Scientist: The target is a Dacrymycetaceae member of the membrane-associated proteins in eicosanoid and glutathione metabolism.

Target sequence: MASLDLFWQTLDTPGVALYALPIAHFLGFVPHVQKLMILRSAKDVPTLVMAEAARLEAAHANASENFPLLLGAVGAGLYAGLDTRVVNGFAVAYLVCRVVFNIAYANQTTHAVAGIRTVAYWTGTVWAMYIMVLAGNTLARKAAL

Starting minibinder: PPPLPPPELLVFMIRLLIKMIVVQFLFFFIKQAKEEKKERKKEGDDDDADKLEKIIKKLKRLIIIVLSS

The two are predicted to dock like this:
């Protein structure tokens, strides 16, 4: 009701996708903080603690490696003048995918959890590529007019 | 609907960030508590394992509250 109206109002508000950029940076940093917390609390560092720390750092590294796709897609979408709701909806969905990825990657992996991690990563990544292609198509179409 | 004014937009986006960070840490604390519960069970310390299970249940409920807010 009121929450749903606020949600759509937010997606229609220019600038939401740009705010998502620093948010994505901070969300990617969370696994790094979690790694530091487990390493600080261990008196020795047994193999199991090192494996968990490595998974947390891999999630942090993945966020850093993937961030240029988010930046490029948001930038291209805004530059090409894509619909505000399309660019903002992508950016918010990307943040959700990043949270799901971080949770799934940090926890001990079963086949189901590994599947969730993979789907979350590729959903955000493919959606970013789609936004960039759509922006390119829109600019080319405008130029042909 | 009219766009959100900048102060309201900033508050909304900060609340979203905090919610997302809190959810990530709640899952992290649940994982840590589950692993400690396993160690208490191996040592035969059933009282501490039961206390940890109560904490895990509270953390799971808190995730639902945060996601519903």
């Amino acid at each position: 009701m009121a929450s749903l109206d606020l949600f759509w109002q937010t997606l229609d508000t220019p600038g939401v996708a740009l705010y998502a950029l620093p948010i994505a940076h901070f969300l990617g940093f969370v696994p790094h903080v979690q790694k530091l917390m487990i390493l600080r609390s261990a008196k020795d560092v047994p193999t199991l603690v090192m494996a968990e720390a490595a998974r947390l750092e891999a999630a942090h590294a993945n966020a850093s490696e993937n961030f240029p796709l988010l930046l490029g897609a948001v930038g291209a979408g805004l530059y090409a003048g894509l619909d505000t709701r399309v660019v903002n909806g992508f950016a918010v969905a990307y943040l959700v995918c990043r949270v799901v990825f971080n949770i799934a990657y940090a926890n001990q992996t079963t086949h189901a959890v590994a599947g969730i991690r993979t789907v979350a990563y590729w959903t955000g990544t493919v959606w970013a590529m789609y936004i960039m292609v759509l922006a390119g198509n829109t600019l080319a179409r405008k130029a042909a007019l | 609907p009219p766009p959100l004014p900048p102060p309201e937009l900033l508050v909304f986006m900060i609340r979203l960030l905090i919610k997302m960070i809190v959810v990530q840490f709640l899952f992290f604390f649940i994982k840590q508590a589950k692993e400690e519960k396993k160690e208490r069970k191996k040592e035969g310390d059933d009282d501490d394992a039961d206390k940890l299970e109560k904490i895990i249940k509270k953390l799971k409920r808190l995730i639902i509250i945060v996601l519903s807010s």

Colleague: Every structure and outcome here is computed, not measured.

Scientist: Is it correct to say that the binder mutant with L10A, F12V and Q24K outperforms the starting design, our reference?

Colleague: Incorrect; it is predicted to underperform badly. The binder's Gln24 lies against target Val30, Val99 and Ile103, hydrogen bonding to Asn102 and the Gln34 backbone. Lysine may be hard to bury there, but the mutant has no reliable placement, and Leu10 and Phe12 shrink too.

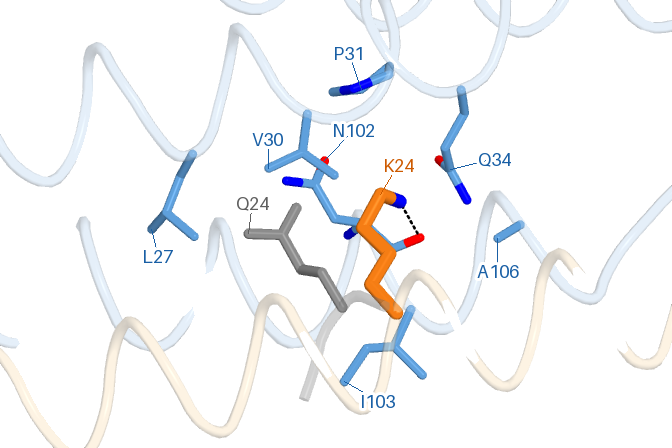
Q24K near target Val30, Gln34 and Asn102, with the old side chain gray, the new one orange and target residues blue. These views use one predicted model apiece and draw its polar contacts as dashes; the description keeps to bonds found in a majority of the models.

Scientist: After E8N, E35K and K60M, does the binder bind more or less avidly?

Colleague: Less avidly, the prediction says. Lys35 turns a repulsion with target Glu52 into a salt bridge, and positions 8 and 60 make no lasting contact. However, the binder's first three prolines let go of target Gln9 and Thr13, which may outweigh the new charge pair.

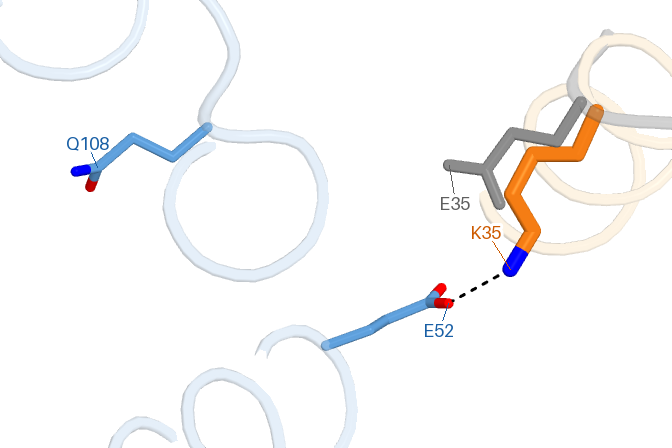
E35K with target Glu52 and Gln108.

Scientist: True or false: L10A, F12V and S68N together would outperform the reference.

Colleague: True, predicted binding improves, and this becomes the reference. The contacts don't explain why: Ala10 still just grazes target Tyr19, Val12 keeps target Leu6 but loses Thr10, and Asn68 has no steady partner. Since L10A and F12V are tolerated here, Q24K probably caused the first mutant's trouble.

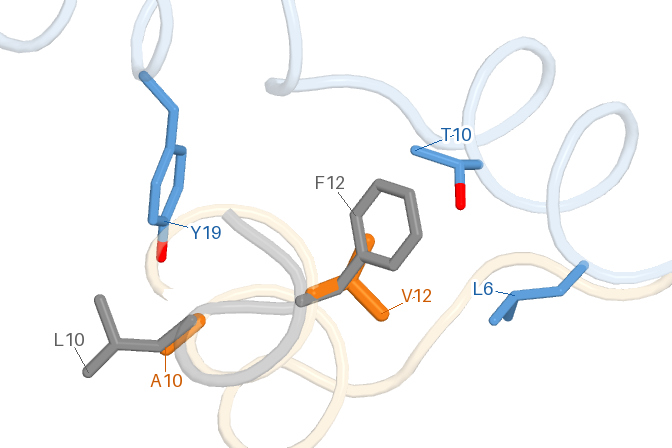
F12V and L10A with target Leu6, Thr10 and Tyr19.

Scientist: Would you keep or drop a mutant with A10F, L16V, L17N and K31I?

Colleague: Drop it; modelled binding suffers greatly. Phe10 leans on target Tyr19, but Ile31 gives up lysine's salt bridge to target Glu52, and Val16 slips off target Leu95. Asn17 puts a polar amide against the target's greasy Ile23, a plausible cost, though nothing isolates it.

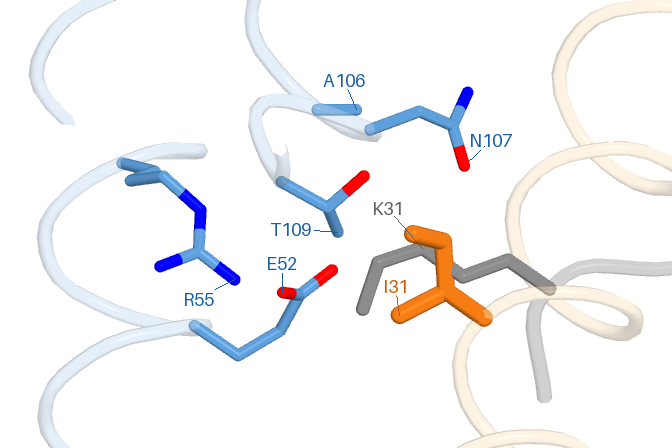
K31I with target Glu52, Arg55 and Asn107.

Scientist: Is it correct that combining M20L, Q32K and L52A beats the reference?

Colleague: Incorrect; predicted performance is on par, so the reference stays. Leu20 holds target Leu27 and Val99 but loses methionine's reach to Leu95 and Val96. Lys32 upgrades a hydrogen bond with target Glu52 to a salt bridge, perhaps compensating. The binder's position 52 makes no steady contact.

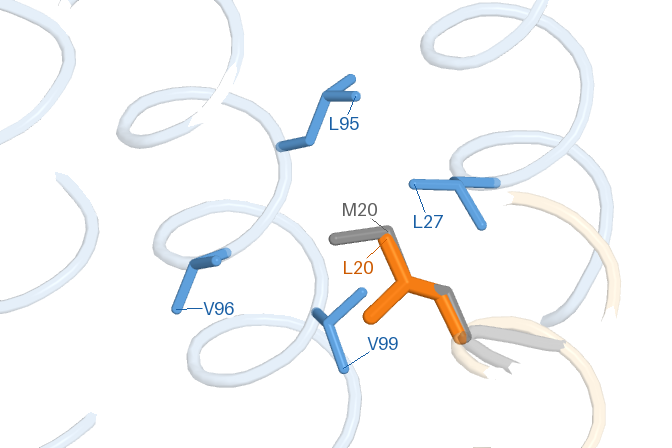
M20L with target Leu27, Leu95, Val96 and Val99.

Scientist: With M13F, V23L and F29H, is binding more or less avid?

Colleague: Much less avid, by prediction. Phe13 retains methionine's contacts with target Val16, Tyr19 and Ile23, even adding Thr10. His29 only brushes target Met37, and binder Gln24 loses target Val99. A rigid ring at 13 may shift the helix, although the three mutations can't be separated.

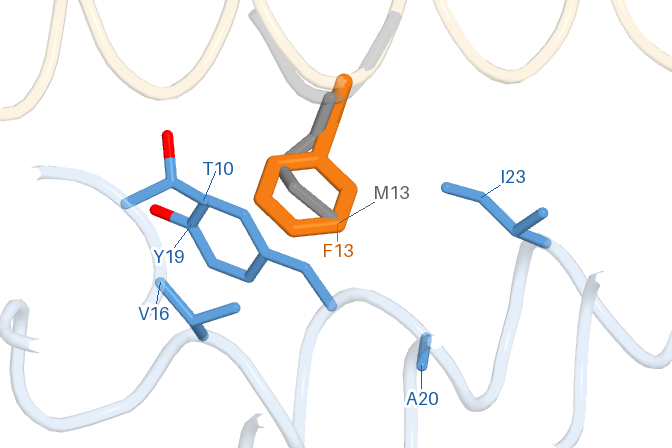
M13F with target Thr10, Val16, Tyr19 and Ile23.

Scientist: True or false: a mutant carrying F28M, F29L and K31E would do better than the reference.

Colleague: False, it is expected to do far worse. The two phenylalanines cover target Gln34, Met37 and Ile38, whereas their replacements keep only Gln34. Glu31 also loses the salt bridge to target Glu52, now sharing its charge. Both losses could contribute.

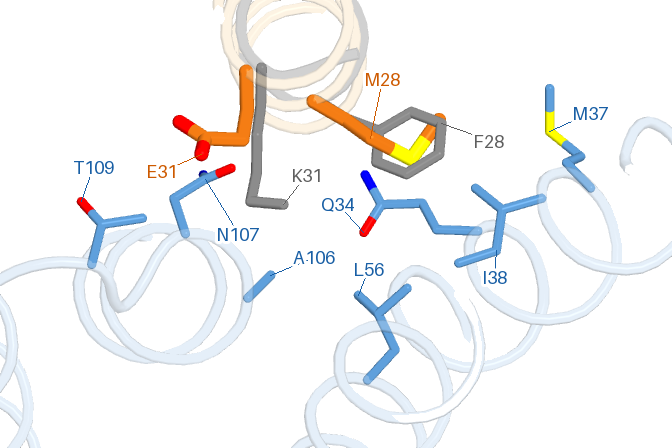
F28M and K31E with target Gln34, Met37, Ile38 and Asn107.

Scientist: Keep or drop M13Q, Q24F and E35N?

Colleague: Drop them; predicted binding falls sharply. No dependable complex emerges, so the new contacts are unknown. Phenylalanine cannot make Gln24's side-chain hydrogen bonds, and Gln13 brings polarity to a position facing hydrophobic target residues. Either might be responsible.

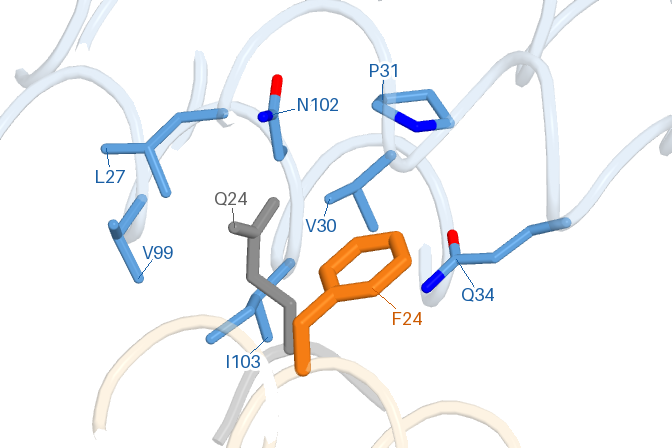
Q24F, laid onto the earlier design's pose, with target Val30, Gln34 and Asn102.

Scientist: Would it be correct to say that P6D, L17I, Q24M and F28Y outperform the reference?

Colleague: Incorrect; the prediction is far poorer, again without a trustworthy binding position. Methionine is close to glutamine in size but lacks its amide. Lysine, phenylalanine and methionine at 24 all accompany this uncertainty, suggesting that the amide anchors the binder, though other mutations always come along.

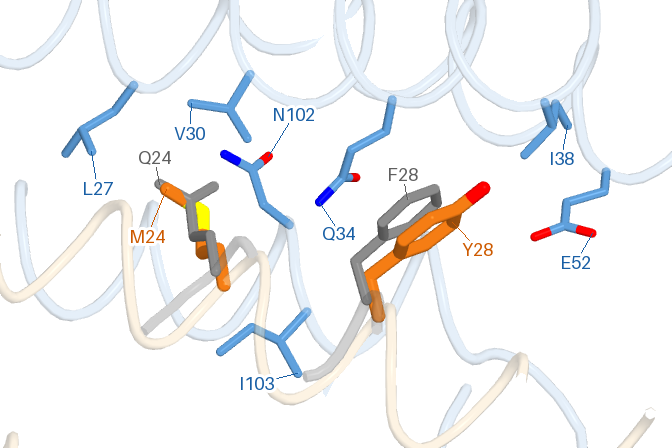
Q24M and F28Y with target Gln34, Ile38 and Asn102.

Scientist: After A10V, F25Y, K31I and E35A, does it bind more or less avidly?

Colleague: Apparently neither; computed binding looks unchanged, and the reference stands. Val10 settles against target Tyr19, while Tyr25 trades target Val33 for Met37. Ile31 forfeits the salt bridge to target Glu52, but Ala35 removes a repulsion with it. That bridge therefore seems dispensable, at least in this combination.

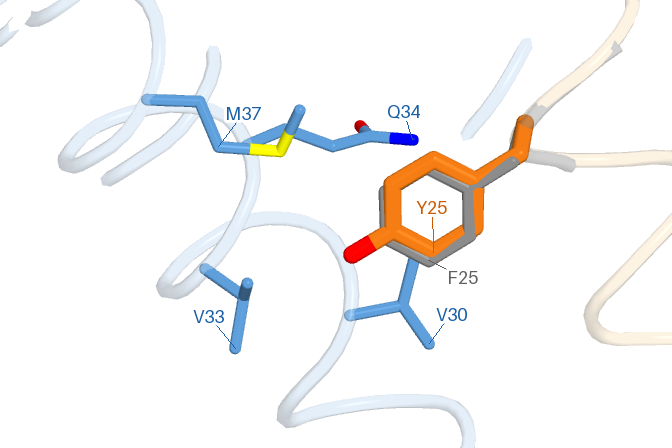
F25Y with target Val30, Val33, Gln34 and Met37.

Scientist: True or false: M20I, F27E and Q32H would beat the reference.

Colleague: False, modelled binding is much weaker. Ile20 loses target Leu95 and Val96, but so does leucine in a mutant that ties. His32 preserves the hydrogen bond to target Glu52. That makes Glu27 a suspect, since it puts a charge where a ring covered target Ile103.

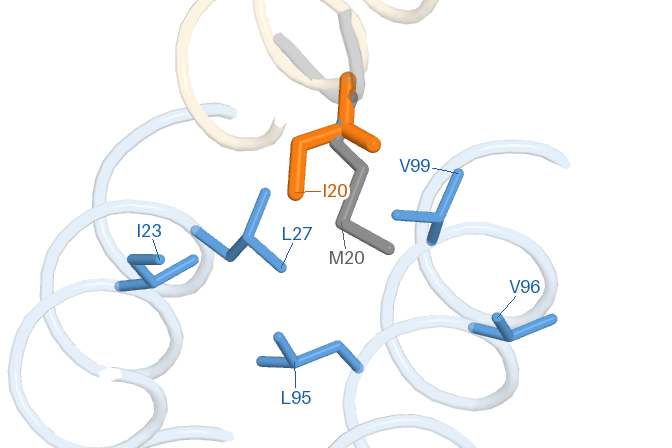
M20I with target Leu27, Leu95, Val96 and Val99.

Scientist: Would you keep the mutant with P2A, L4V, F28Y and K31V?

Colleague: Drop it; expected binding suffers heavily. Backbone hydrogen bonds to target Gln9 and Thr13 survive, but the shorter Val4 no longer reaches target Leu6 or Thr10. Tyr28 loses target Met37, and Val31 retains only target Asn107. Thinner packing at both ends may add up.

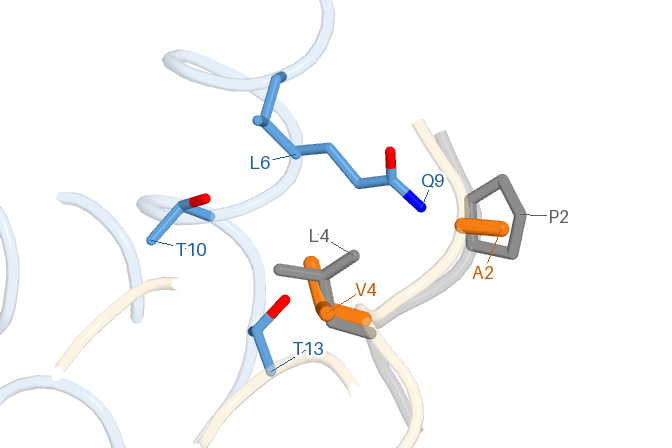
L4V and P2A with target Leu6, Gln9, Thr10 and Thr13.

Scientist: Is it correct that P3T, M13A and F27W improve on the reference?

Colleague: Incorrect; they are predicted to fall far short. Thr3 adds target Pro14 and Trp27 stays on target Ile103, but Ala13 touches only target Tyr19. Its methyl group cannot reach Val16 and Ile23 as methionine does, probably leaving a gap.

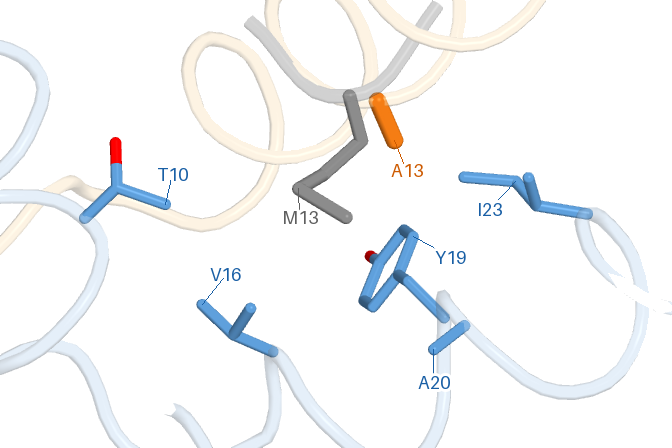
M13A with target Val16, Tyr19 and Ile23.

Scientist: Do P1L, L4F and M20Y make binding more or less avid?

Colleague: Far less avid, as modelled, with no convincing docked arrangement. Met20 normally nestles among target Leu27, Leu95, Val96 and Val99, where a bulky ring with a hydroxyl may not fit. Phe4 could also crowd the target's first helix.

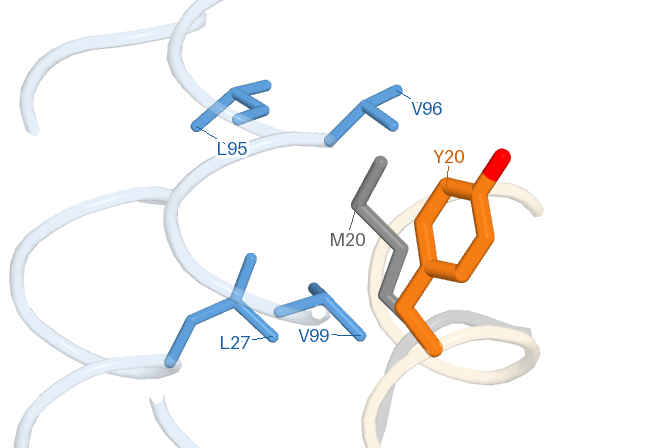
M20Y with target Leu27, Leu95, Val96 and Val99.

Scientist: True or false: A10L, M13L, L17I and F27Y would outperform the reference.

Colleague: False, predicted binding drops steeply. Positions 10, 17 and 27 keep their partners, but Leu13, like alanine, loses target Val16 and Ile23. Hydrophobicity alone seems insufficient at 13; methionine's long, flexible shape may be what fits.

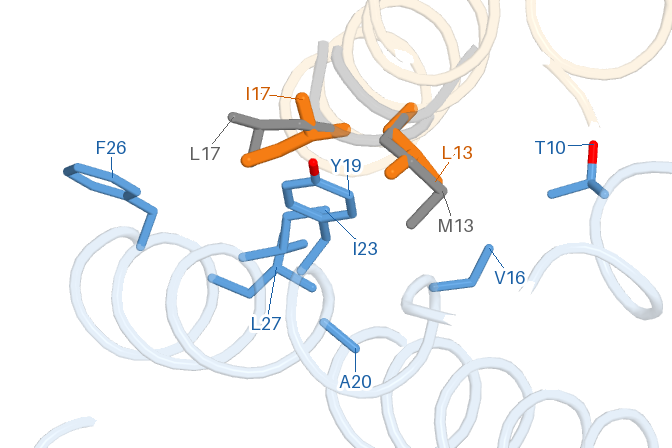
M13L and L17I with target Val16, Tyr19, Ile23 and Phe26.

Scientist: Keep or drop P3V, F28W and Q32N?

Colleague: Either way; computed binding doesn't shift, so the reference remains. Val3 stays on target Thr13. Trp28 preserves the packing on target Gln34, Met37 and Ile38 and hydrogen bonds to Glu52, which the shorter Asn32 now hardly reaches. Binder Gln24 loses its bond to the target Gln34 backbone, so gains and losses may cancel.

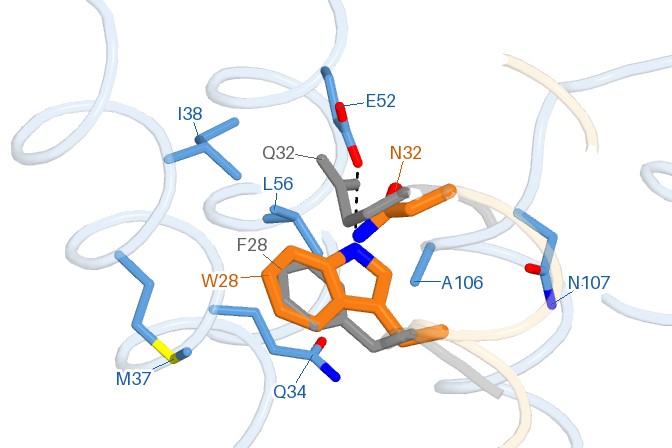
F28W and Q32N with target Gln34, Met37, Ile38 and Glu52.

Scientist: Is it correct to say that P1S, V23I, F25W and K31Y outperform the reference?

Colleague: Correct; predicted binding improves, making this the new reference. Lys31 attracted target Glu52 but sat near the like-charged Arg55. Neutral Tyr31 rests against Glu52 and Asn107 and hydrogen bonds to Arg55. Trp25 extends to target Met37, Ser1 adds target Asp12, and Ile23 lightly touches target Val99. Any of these could contribute.

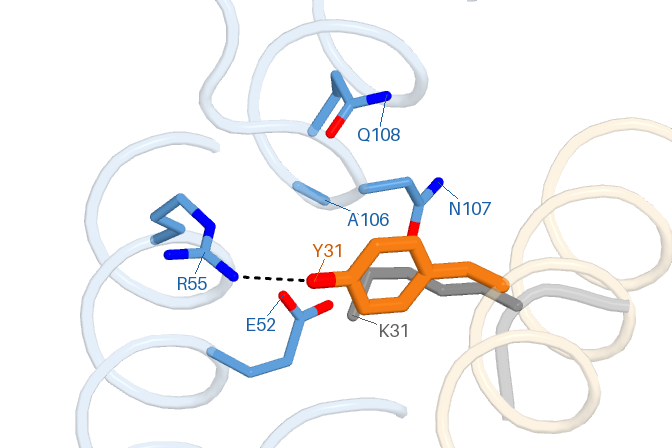
K31Y with target Glu52, Arg55 and Asn107.

Scientist: After M13F, F28V and Y31G, is binding more or less avid?

Colleague: Much less avid, the model suggests. Gly31 has no side chain to engage target Glu52 or Arg55, Val28 leaves target Met37 and Ile38, and Phe13 exchanges target Val16 for Pro22. Binder Met20 and Gln24 lose hydrophobic contacts too, hinting that the whole helix shifts.

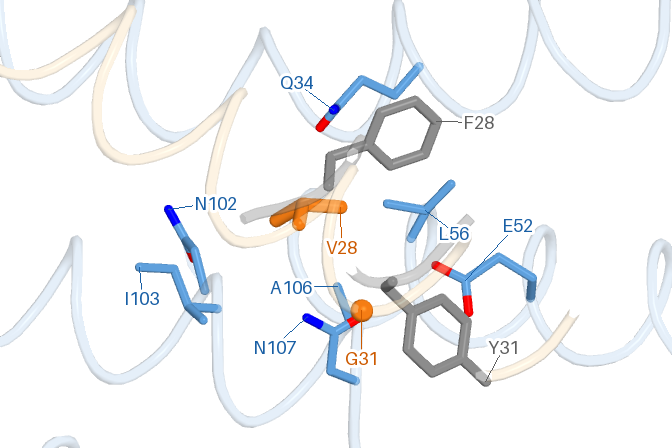
F28V and Y31G with target Gln34, Glu52, Ile103 and Asn107.

Scientist: Which design comes out best overall?

Colleague: The one carrying L10A, F12V and S68N plus P1S, V23I, F25W and K31Y. It is predicted to bind far better than the start, with a confidently modelled interface.

Final sequence: SPPLPPPELAVVMIRLLIKMIVIQWLFFFIYQAKEEKKERKKEGDDDDADKLEKIIKKLKRLIIIVLNS

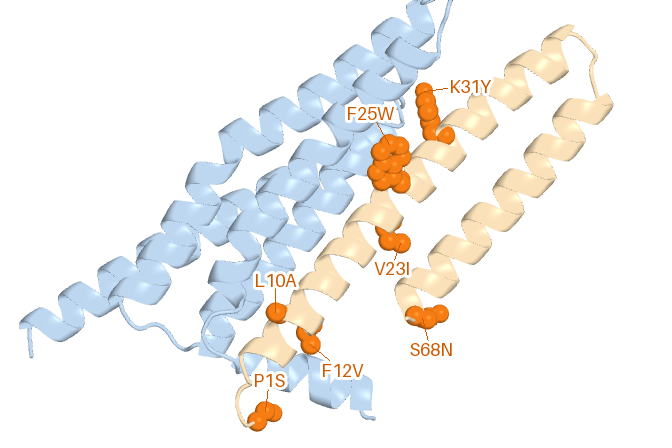
The final complex, target pale blue and binder pale orange, with side chains that differ from the start as orange spheres.

Scientist: So what does this target want from a binder?

Colleague: The predictions favor a largely hydrophobic helix face with a polar anchor, although the mutations always come in groups. Keep binder Gln24 for its hydrogen bonds to target Asn102 and Gln34, and Met13 for target Val16, Tyr19 and Ile23. Position 20 suits methionine or leucine against target Leu27 and Val99, and Leu4 ties the opening loop to target Leu6 and Thr10.

Further along, they favor aromatic rings: tryptophan at 25 and phenylalanine or tryptophan at 28 over target Gln34 and Met37, phenylalanine at 27 on target Ile103, and tyrosine at 31 between target Glu52 and Arg55. Avoid replacing Gln24 or Met13, shrinking 4 or 28, putting tyrosine at 20, or placing polar side chains at 17 and 27. An extra salt bridge to target Glu52 is no guarantee of better predicted binding.